Mutating a nanobody against an archaeal PhoU domain-containing protein

The target is a PhoU domain-containing protein from Archaea: MAEDGDHRGVDAPGCPPGRRLRESGLRSPRECLGYRLITKSMERMADHAVNIARNSLALTLTSMDEEVLGELRMLSEAALDVFESSVESLFDDDYSAADGALQRAEELRGLEAGAIQKIIKYSPQGDVAALRLIIESIMRTAEYGADIAEIVMNMTIGGEIREE

The starting nanobody, numbered sequentially rather than by an antibody scheme: QVQLVESGGGLVQAGGSLRLSCAASGFVSNYYSMRWYRQAPGKEREWVAAILSATKRTYYADSVKGRFTISRDNAKNTVYLQMNSLKPEDTAVYYCNVLDQDDSGDVEDYWGQGTQVTVSA

A model of the two together, with the target as the first chain:
């Protein structure tokens, strides 16, 4: 979803101003909008990193069941992989890498229900709410990566066209 | 129902290698992760590694990174754990695990019976 424009004096919505008539960094209004959306996604990911830290402080951290720790580690690494792959696909203008990141995001989404059940089964009752919020933030990280990958696919002219 | 059968355990000297197998069948979910756990005598069960069913991405506990490799053969629906540079501390019963949905949509843990790995000094 496109953000409301918040440009001042730019030629296209969401573009930084082209002060010196040198527009070599951006090639079209669609690319400018894409970079604005990516910036918003990175801000929201940083907010979720803060939420993860805050909810982690609510845990009784003297020991975590290995069933839960393994699940959280797997989900966290998978979500970061989606996000990092998506950002790399942006730098490389790589449609196939972006498509791969989207497929990994879809798979990760399918694992969420199982992760929640493992938390409920193996965690102290007092930790479940915080752990569910941590999982939610992890999954949102992958969602923002997927948003970036979709933008990359839309920007690569030779790639698959998404009909909207 | 999910059925998991481990094999490949045995006795090996420190520094040696073993390859464990987990044959799996009966999955309902389109996406799942296959996991290895281990339990040494008198200790709590410990997560070792995981592999995702579709993309085959892999994840490892710090204690085994660089020594163990998890892999999957989709055609045989079998997950492997290649264990190299084995240490006496790796001695444990190794279990294969998966979470999958039953017909009612409830998620269940499924475990194999385990395979013994013994690493002698």
């Amino acid at each position: 979803m496109a953000e409301d424009g918040d440009h001042r004096g730019v030629d296209a919505p969401g573009c930084p101003p082209g002060r010196r008539l040198r527009e070599s960094g951006l090639r079209s209004p669609r690319e400018c909008l894409g970079y604005r959306l990516i910036t918003k996604s990175m801000e929201r990911m940083a907010d979720h990193a803060v939420n993860i830290a805050r909810n982690s402080l609510a845990l009784t951290l003297t020991s975590m069941d290995e069933e839960v720790l393994g699940e959280l580690r797997m989900l966290s690494e998978a979500a970061l992989d989606v996000f990092e792959s998506s950002v790399e696909s942006l730098f490389d203008d790589d449609y196939s890498a972006a498509d791969g990141a989207l497929q990994r995001a879809e798979e990760l989404r399918g694992l969420e229900a199982g992760a929640i059940q493992k938390i409920i089964k193996y965690s102290p009752q007092g930790d479940v709410a915080a752990l569910r919020l941590i999982i939610e933030s992890i999954m949102r990280t992958a969602e923002y990566g997927a948003d970036i990958a979709e933008i990359v696919m839309n920007m690569t002219i030779g790639g698959e066209i998404r009909e909207e | 129902q999910v059925q998991l059968v481990e094999s490949g355990g045995g006795l090996v000297q420190a520094g040696g290698s073993l390859r464990l197998s987990c044959a799996a069948s009966g999955f309902v979910s389109n996406y799942y992760s296959m996991r290895w756990y281990r339990q040494a005598p008198g200790k709590e069960r410990e997560w070792v590694a995981a592999i995702l069913s579709a993309t085959k991405r892999t994840y490892y506990a710090d204690s085994v990174k660089g020594r163990f490799t998890i892999s999957r053969d989709n055609a045989k629906n079998t997950v492997y754990l290649q264990m190299n540079s084995l240490k006496p501390e790796d001695t444990a019963v190794y279990y294969c695990n998966v979470l999958d949905q039953d017909d009612s949509g409830d998620v269940e843990d499924y475990w194999g019976q385990g395979t013994q790995v013994t690493v002698s000094a």

All structures and outcomes here are computed, not measured, with each change in binding reflecting how a structure prediction model rates that variant's interface.

Variant 1. What does arginine in place of Leu99, in the binder's CDR3, do? Result: The modelled interface deteriorates sharply. Leu99 rests against target Gly114 and Lys118, whereas the variant cannot be placed reliably. A positive charge beside that lysine may be hard to accommodate in this setting.

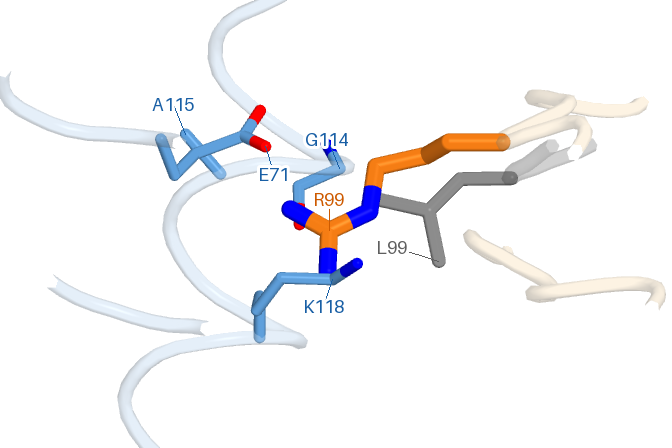
Arginine in place of Leu99, overlaid on the earlier pose near target Glu71, Gly114, Ala115 and Lys118, with the old side chain gray, the new orange and target residues blue. The close-ups each come from a single predicted structure, whose polar contacts are dashed; the discussion ignores those that don't recur across predictions.

Variant 2. What about alanine in place of Tyr31, in CDR1? Result: This is expected to be a stronger binder and becomes the current lead. The tyrosine's contacts with target Glu106 and Glu107 disappear, while the binder's framework gains packing against target Glu66, Gly70 and Glu77. Removing the ring may let the nanobody settle more comfortably.

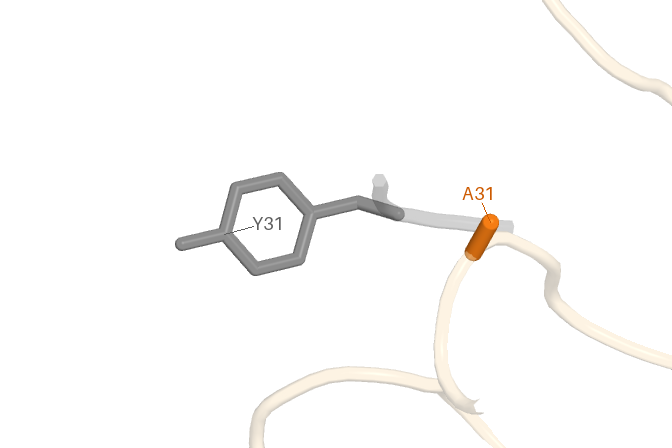
Alanine in place of Tyr31, with the old binder overlaid on the new pose and no target residue near enough to draw.

Variant 3. With Ala31 present, how does arginine in place of Leu99 fare? Result: A much weaker binder is expected. The leucine's packing against target Gly114 and Lys118 gives way to an uncertain pose, so no new contacts can be trusted.

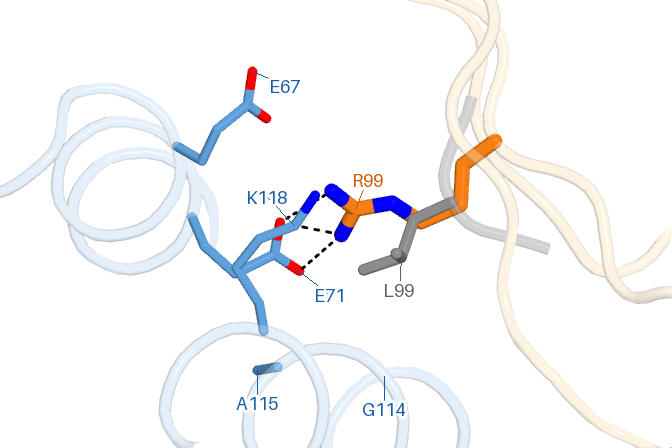
Arginine in place of Leu99, with target Glu67, Glu71, Gly114, Ala115 and Lys118.

Variant 4. What follows from threonine in place of Ser33 in CDR1 and methionine in place of Asn97 in CDR3? Result: The modelled interface deteriorates greatly. The original residues only graze target Glu107 and Lys118, respectively, and the variant finds no dependable pose. Both replacements are larger, so either might cause crowding.

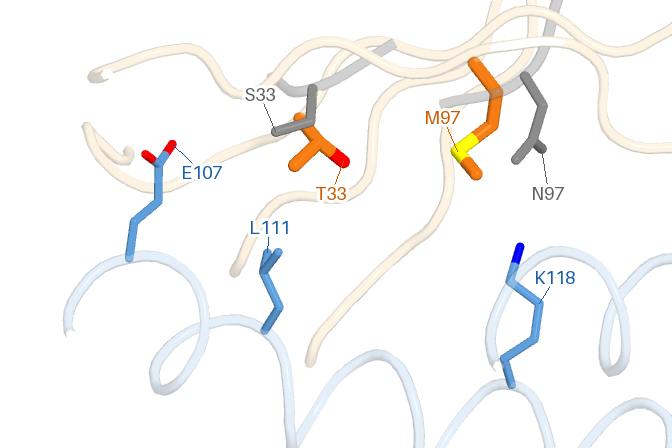
Threonine in place of Ser33 and methionine in place of Asn97, with target Glu107, Leu111 and Lys118.

Variant 5. How about lysine in place of Ala54 in CDR2 and glutamate in place of Asp109 in CDR3? Result: The modelled interface improves, and both mutations join the current lead. Lys54 keeps alanine's packing and backbone hydrogen bond with target Glu107. Glu109 retains the links to target Lys118 and Tyr122 and adds a salt bridge to Lys121. Its longer reach may help, though neither mutation is tested alone.

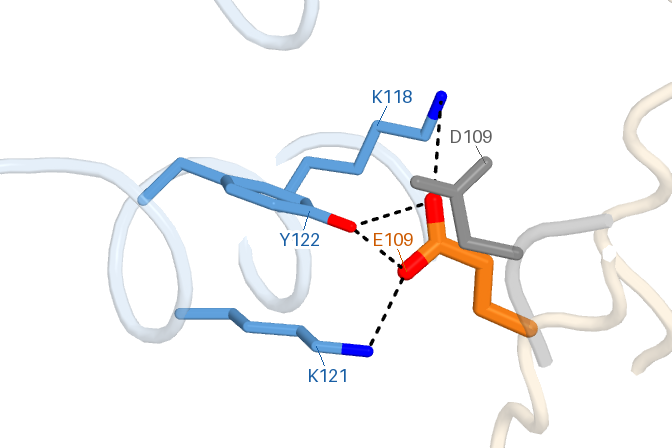
Glutamate in place of Asp109, with target Lys118, Lys121 and Tyr122.

Variant 6. What happens with serine in place of Thr55 in CDR2 and aspartate in place of Glu109? Result: This is expected to be a far weaker binder. Ser55 preserves threonine's contacts with target Arg104 and Glu107. Asp109 still pairs with target Lys121 but loses the Lys118 salt bridge and the Tyr122 contacts. That points toward the shorter acid without clearing the serine.

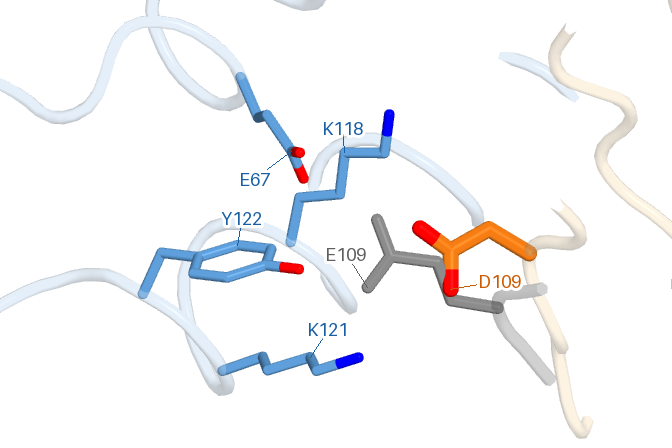
Aspartate in place of Glu109, with target Glu67, Lys118, Lys121 and Tyr122.

Variant 7. Within CDR3, what of proline in place of Leu99 and isoleucine in place of Gln101? Result: The modelled interface deteriorates. Pro99 gives up the packing against target Gly114 and Lys118, while Ile101, like glutamine, merely brushes target Gly110 and Ala113. Proline's constrained backbone may reshape the loop, but the two effects cannot be separated.

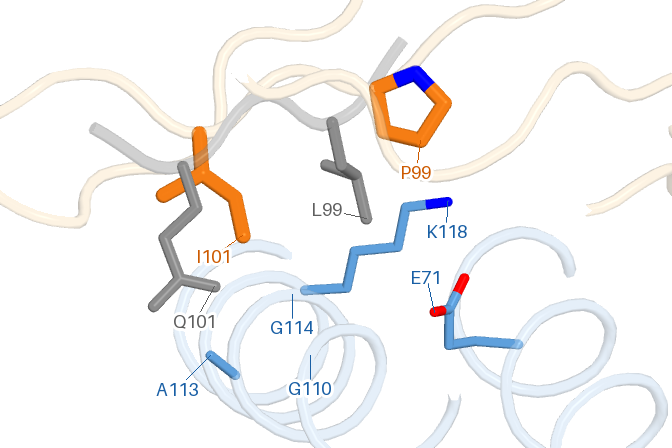
Proline in place of Leu99 and isoleucine in place of Gln101, with target Glu71, Gly110, Ala113, Gly114 and Lys118.

Variant 8. With Lys54 and Glu109 present, what does arginine in place of Leu99 do? Result: Predicted binding is essentially unchanged, and the current lead stays. Arg99 trades leucine's packing for a salt bridge with target Glu71, but also lies near the positive target Lys118. Gain and cost may roughly cancel here.

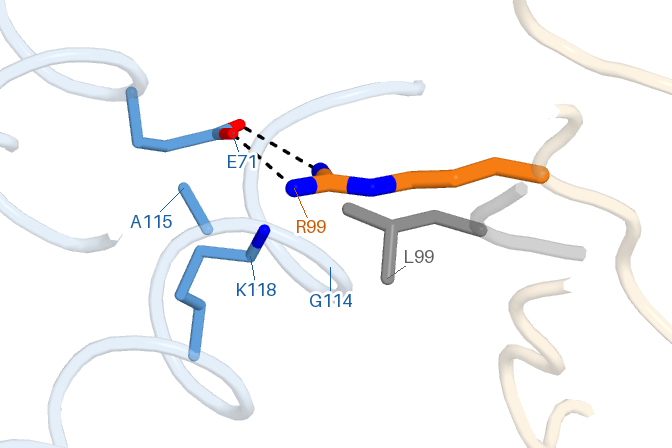
Arginine in place of Leu99, with target Glu71, Gly114, Ala115 and Lys118.

Variant 9. What comes of isoleucine in place of Tyr59 in CDR2 and tyrosine in place of Leu99? Result: The modelled interface deteriorates severely. Tyr59 lies against target Met74, Glu77 and Ala78, and Leu99 against target Gly114 and Lys118. With both patches altered, no reliable pose emerges to show which matters more.

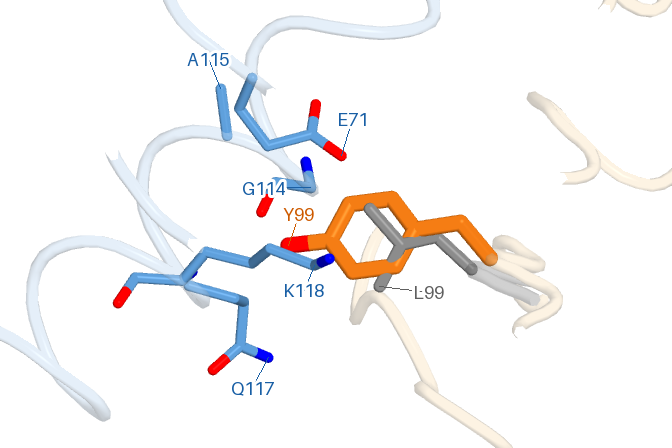
Tyrosine in place of Leu99, overlaid on the earlier pose near target Glu71, Gly114, Gln117 and Lys118.

Variant 10. And arginine in place of Leu52 in CDR2, with asparagine in place of Glu109? Result: The variant is expected to be a much weaker binder. It adopts a different pose, in which Arg52 exchanges leucine's packing against target Glu107 and Leu111 for salt bridges with target Glu106, Glu143, Asp147 and Glu150. Neutral Asn109 keeps none of glutamate's contacts. New salt bridges need not mean a better interface.

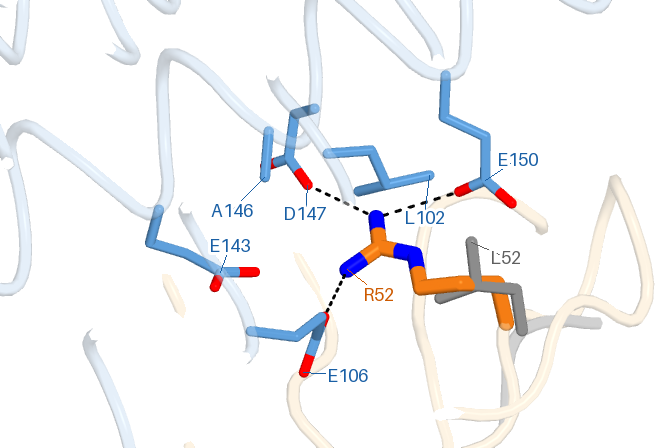
Arginine in place of Leu52, with the old binder overlaid on the new pose near target Glu106, Glu143, Asp147 and Glu150.

Variant 11. What does leucine in place of Val107, in CDR3, change? Result: The modelled interface deteriorates markedly. Valine fits against target Ala113, Gly114 and Gln117. Leucine keeps the backbone hydrogen bond to Gln117 but packs only against Ala113, suggesting that a longer side chain fits this stretch of helix poorly.

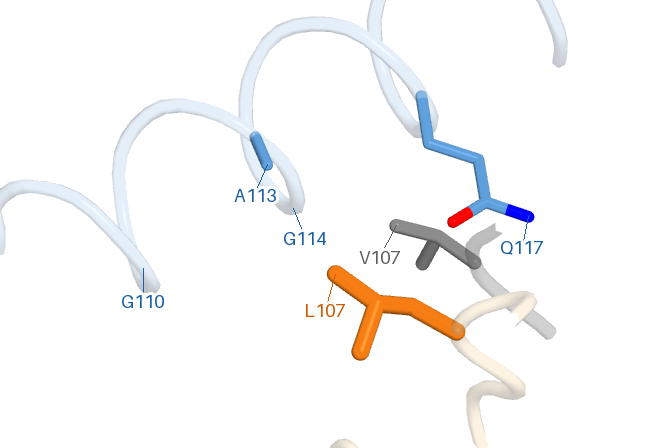
Leucine in place of Val107, with target Gly110, Ala113, Gly114 and Gln117.

Variant 12. How does alanine in place of Arg57, in CDR2, turn out? Result: A stronger binder is expected, and it becomes the current lead. Arg57 forms a salt bridge with target Asp81 but sits beside the like charge of target Arg104. Alanine still touches Arg104, and binder Tyr59 now hydrogen-bonds to Asp81. That bond and the relief from repulsion plausibly outweigh the lost bridge.

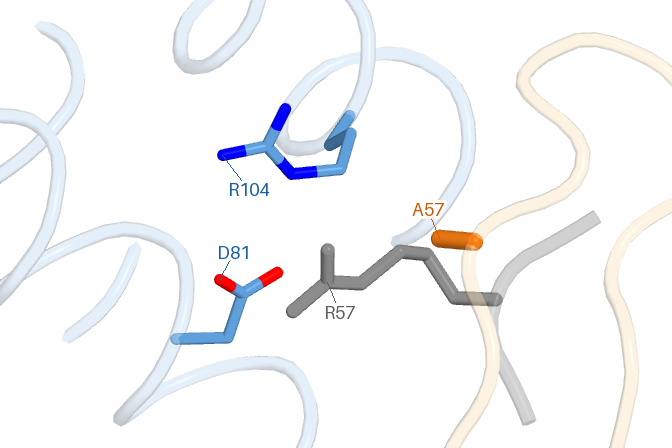
Alanine in place of Arg57, with target Asp81 and Arg104.

Variant 13. What if CDR3 carries arginine in place of Leu99 and proline in place of Val107? Result: The modelled interface deteriorates steeply. The binder shifts, with position 99 leaving target Lys118 to pair with Asp147, and position 107 leaving target Ala113, Gly114 and Gln117 for Leu37. The arginine may be drawn toward a competing acidic patch.

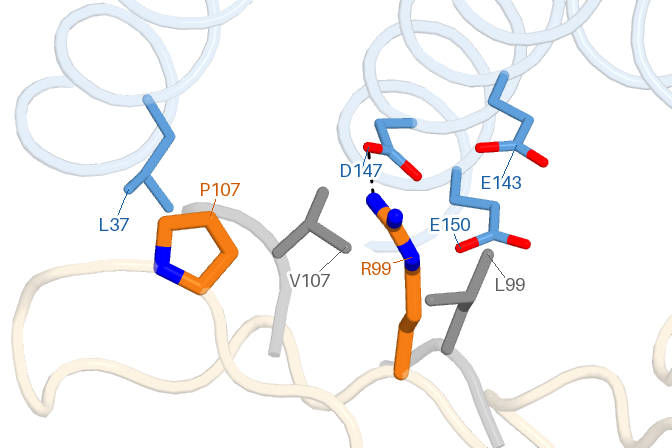
Arginine in place of Leu99 and proline in place of Val107, with the old binder overlaid on the new pose near target Leu37, Glu143, Asp147 and Glu150.

Variant 14. With Ala57 present, what about only arginine in place of Leu99? Result: A far weaker binder is predicted. Leu99 leans on target Lys118 in the current lead, and the variant has no trustworthy pose. The contacts do not explain the difference from variant 8.

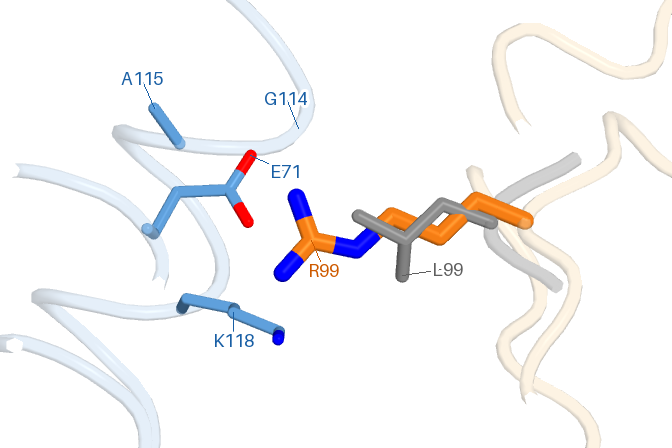
Arginine in place of Leu99, overlaid on the earlier pose near target Glu71, Gly114, Ala115 and Lys118.

Variant 15. In CDR2, what does serine in place of both Ala50 and Tyr59 do? Result: This is expected to be a weaker binder. Position 50 still touches target Met74, but Ser59 loses tyrosine's contacts with target Glu77, Ala78 and Asp81, meeting Gly70 as the pose slides. Losing the ring seems the likelier cause, though it is not isolated.

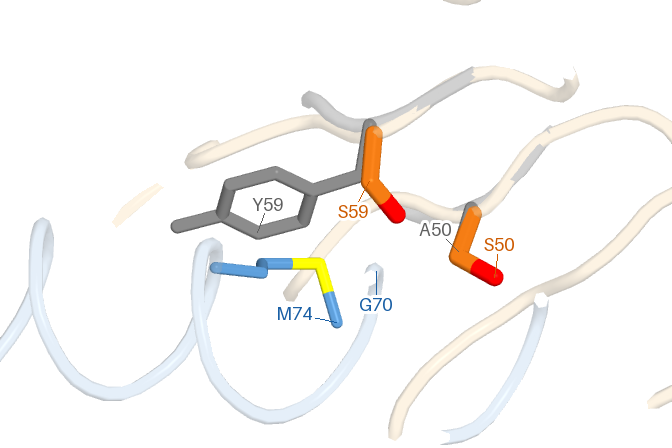
Serine in place of Ala50 and Tyr59, with the old binder overlaid on the new pose near target Gly70 and Met74.

Variant 16. What about proline in place of Val107 by itself? Result: The modelled interface holds about level, so the current lead keeps valine. Proline loses target Ala113 but stays against Gly114 and Gln117, which supports the idea that a compact side chain suits this spot.

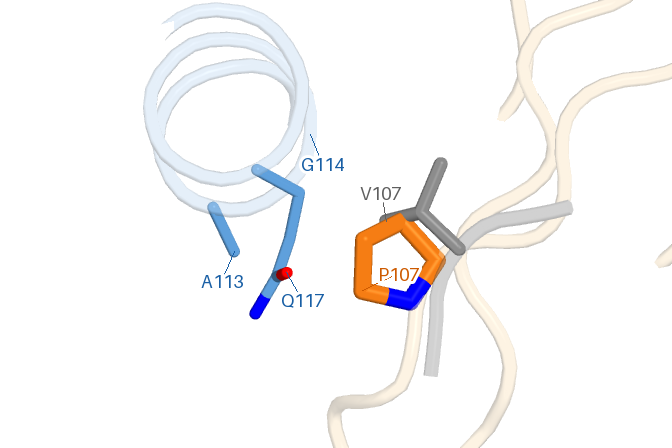
Proline in place of Val107, with target Ala113, Gly114 and Gln117.

Variant 17. How does CDR2 respond to tyrosine in place of both Ser53 and Lys54? Result: Expected binding is about the same, and neither mutation is kept. Both positions still hydrogen-bond to target Glu107 through their backbone, which probably explains why the side chains matter little.

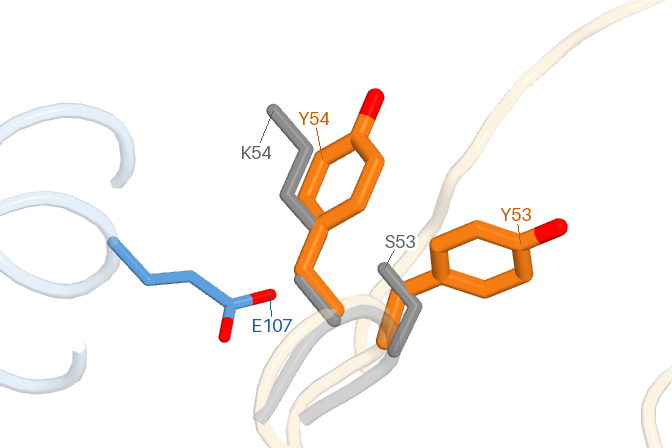
Tyrosine in place of Ser53 and Lys54, with target Glu107.

Variant 18. What happens with valine in place of Tyr32 in CDR1 and arginine in place of Leu99? Result: The modelled interface improves, making this the current lead. Tyr32 has no consistent contact, whereas Val32 meets the hydrophobic target Leu111. Arg99 pairs with target Glu71 while remaining near Lys118. Binder Gln101 gains a hydrogen bond to the backbone of target Gly110, although binder Glu109 loses its bonds to target Lys121 and Tyr122. Only Val32 separates this from variant 14, so valine appears to make the arginine workable; its effect alone is untested.

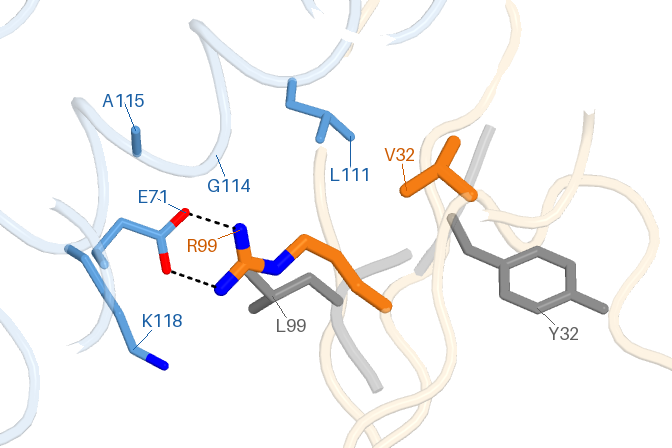
Valine in place of Tyr32 and arginine in place of Leu99, with target Glu71, Leu111, Gly114, Ala115 and Lys118.

The best design overall is variant 18, which carries Ala31, Val32, Lys54, Ala57, Arg99 and Glu109 and is expected to be a much stronger binder than the starting nanobody: QVQLVESGGGLVQAGGSLRLSCAASGFVSNAVSMRWYRQAPGKEREWVAAILSKTKATYYADSVKGRFTISRDNAKNTVYLQMNSLKPEDTAVYYCNVRDQDDSGDVEEYWGQGTQVTVSA

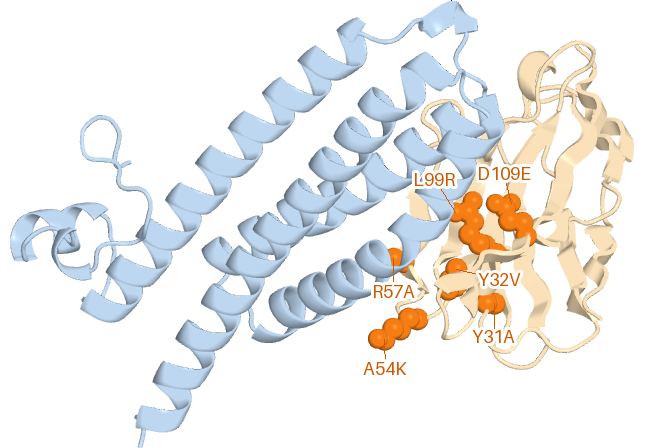
The whole final complex, with the target pale blue, the binder pale orange and side chains that differ from the start as orange spheres.

What does this helical target want from a binder? The predictions favor close packing flanked by matched charges. Binder Trp47 covers target Gly70, Arg73 and Met74, and binder Val32 and Leu52 offer hydrophobic side chains to target Leu111. Binder Tyr59 supplies a ring for target Glu77 and Ala78 and a hydrogen bond for Asp81. The backbone of binder residues 53 to 55 holds target Glu107, with latitude in the side chains at 53 and 54. Binder Arg35 and Arg99 pair with target Glu71, binder Arg45 with target Glu67, and binder Glu109 with target Lys118.

The predictions also favor alanine at binder positions 31 and 57, a compact residue at 107 and, less certainly, glutamate over aspartate at 109. They argue against a positive charge beside target Arg104, leucine at binder position 107, and binder Arg99 without Val32. Replacing binder Leu52 or Tyr59 also looks risky, though that evidence comes only from paired mutations.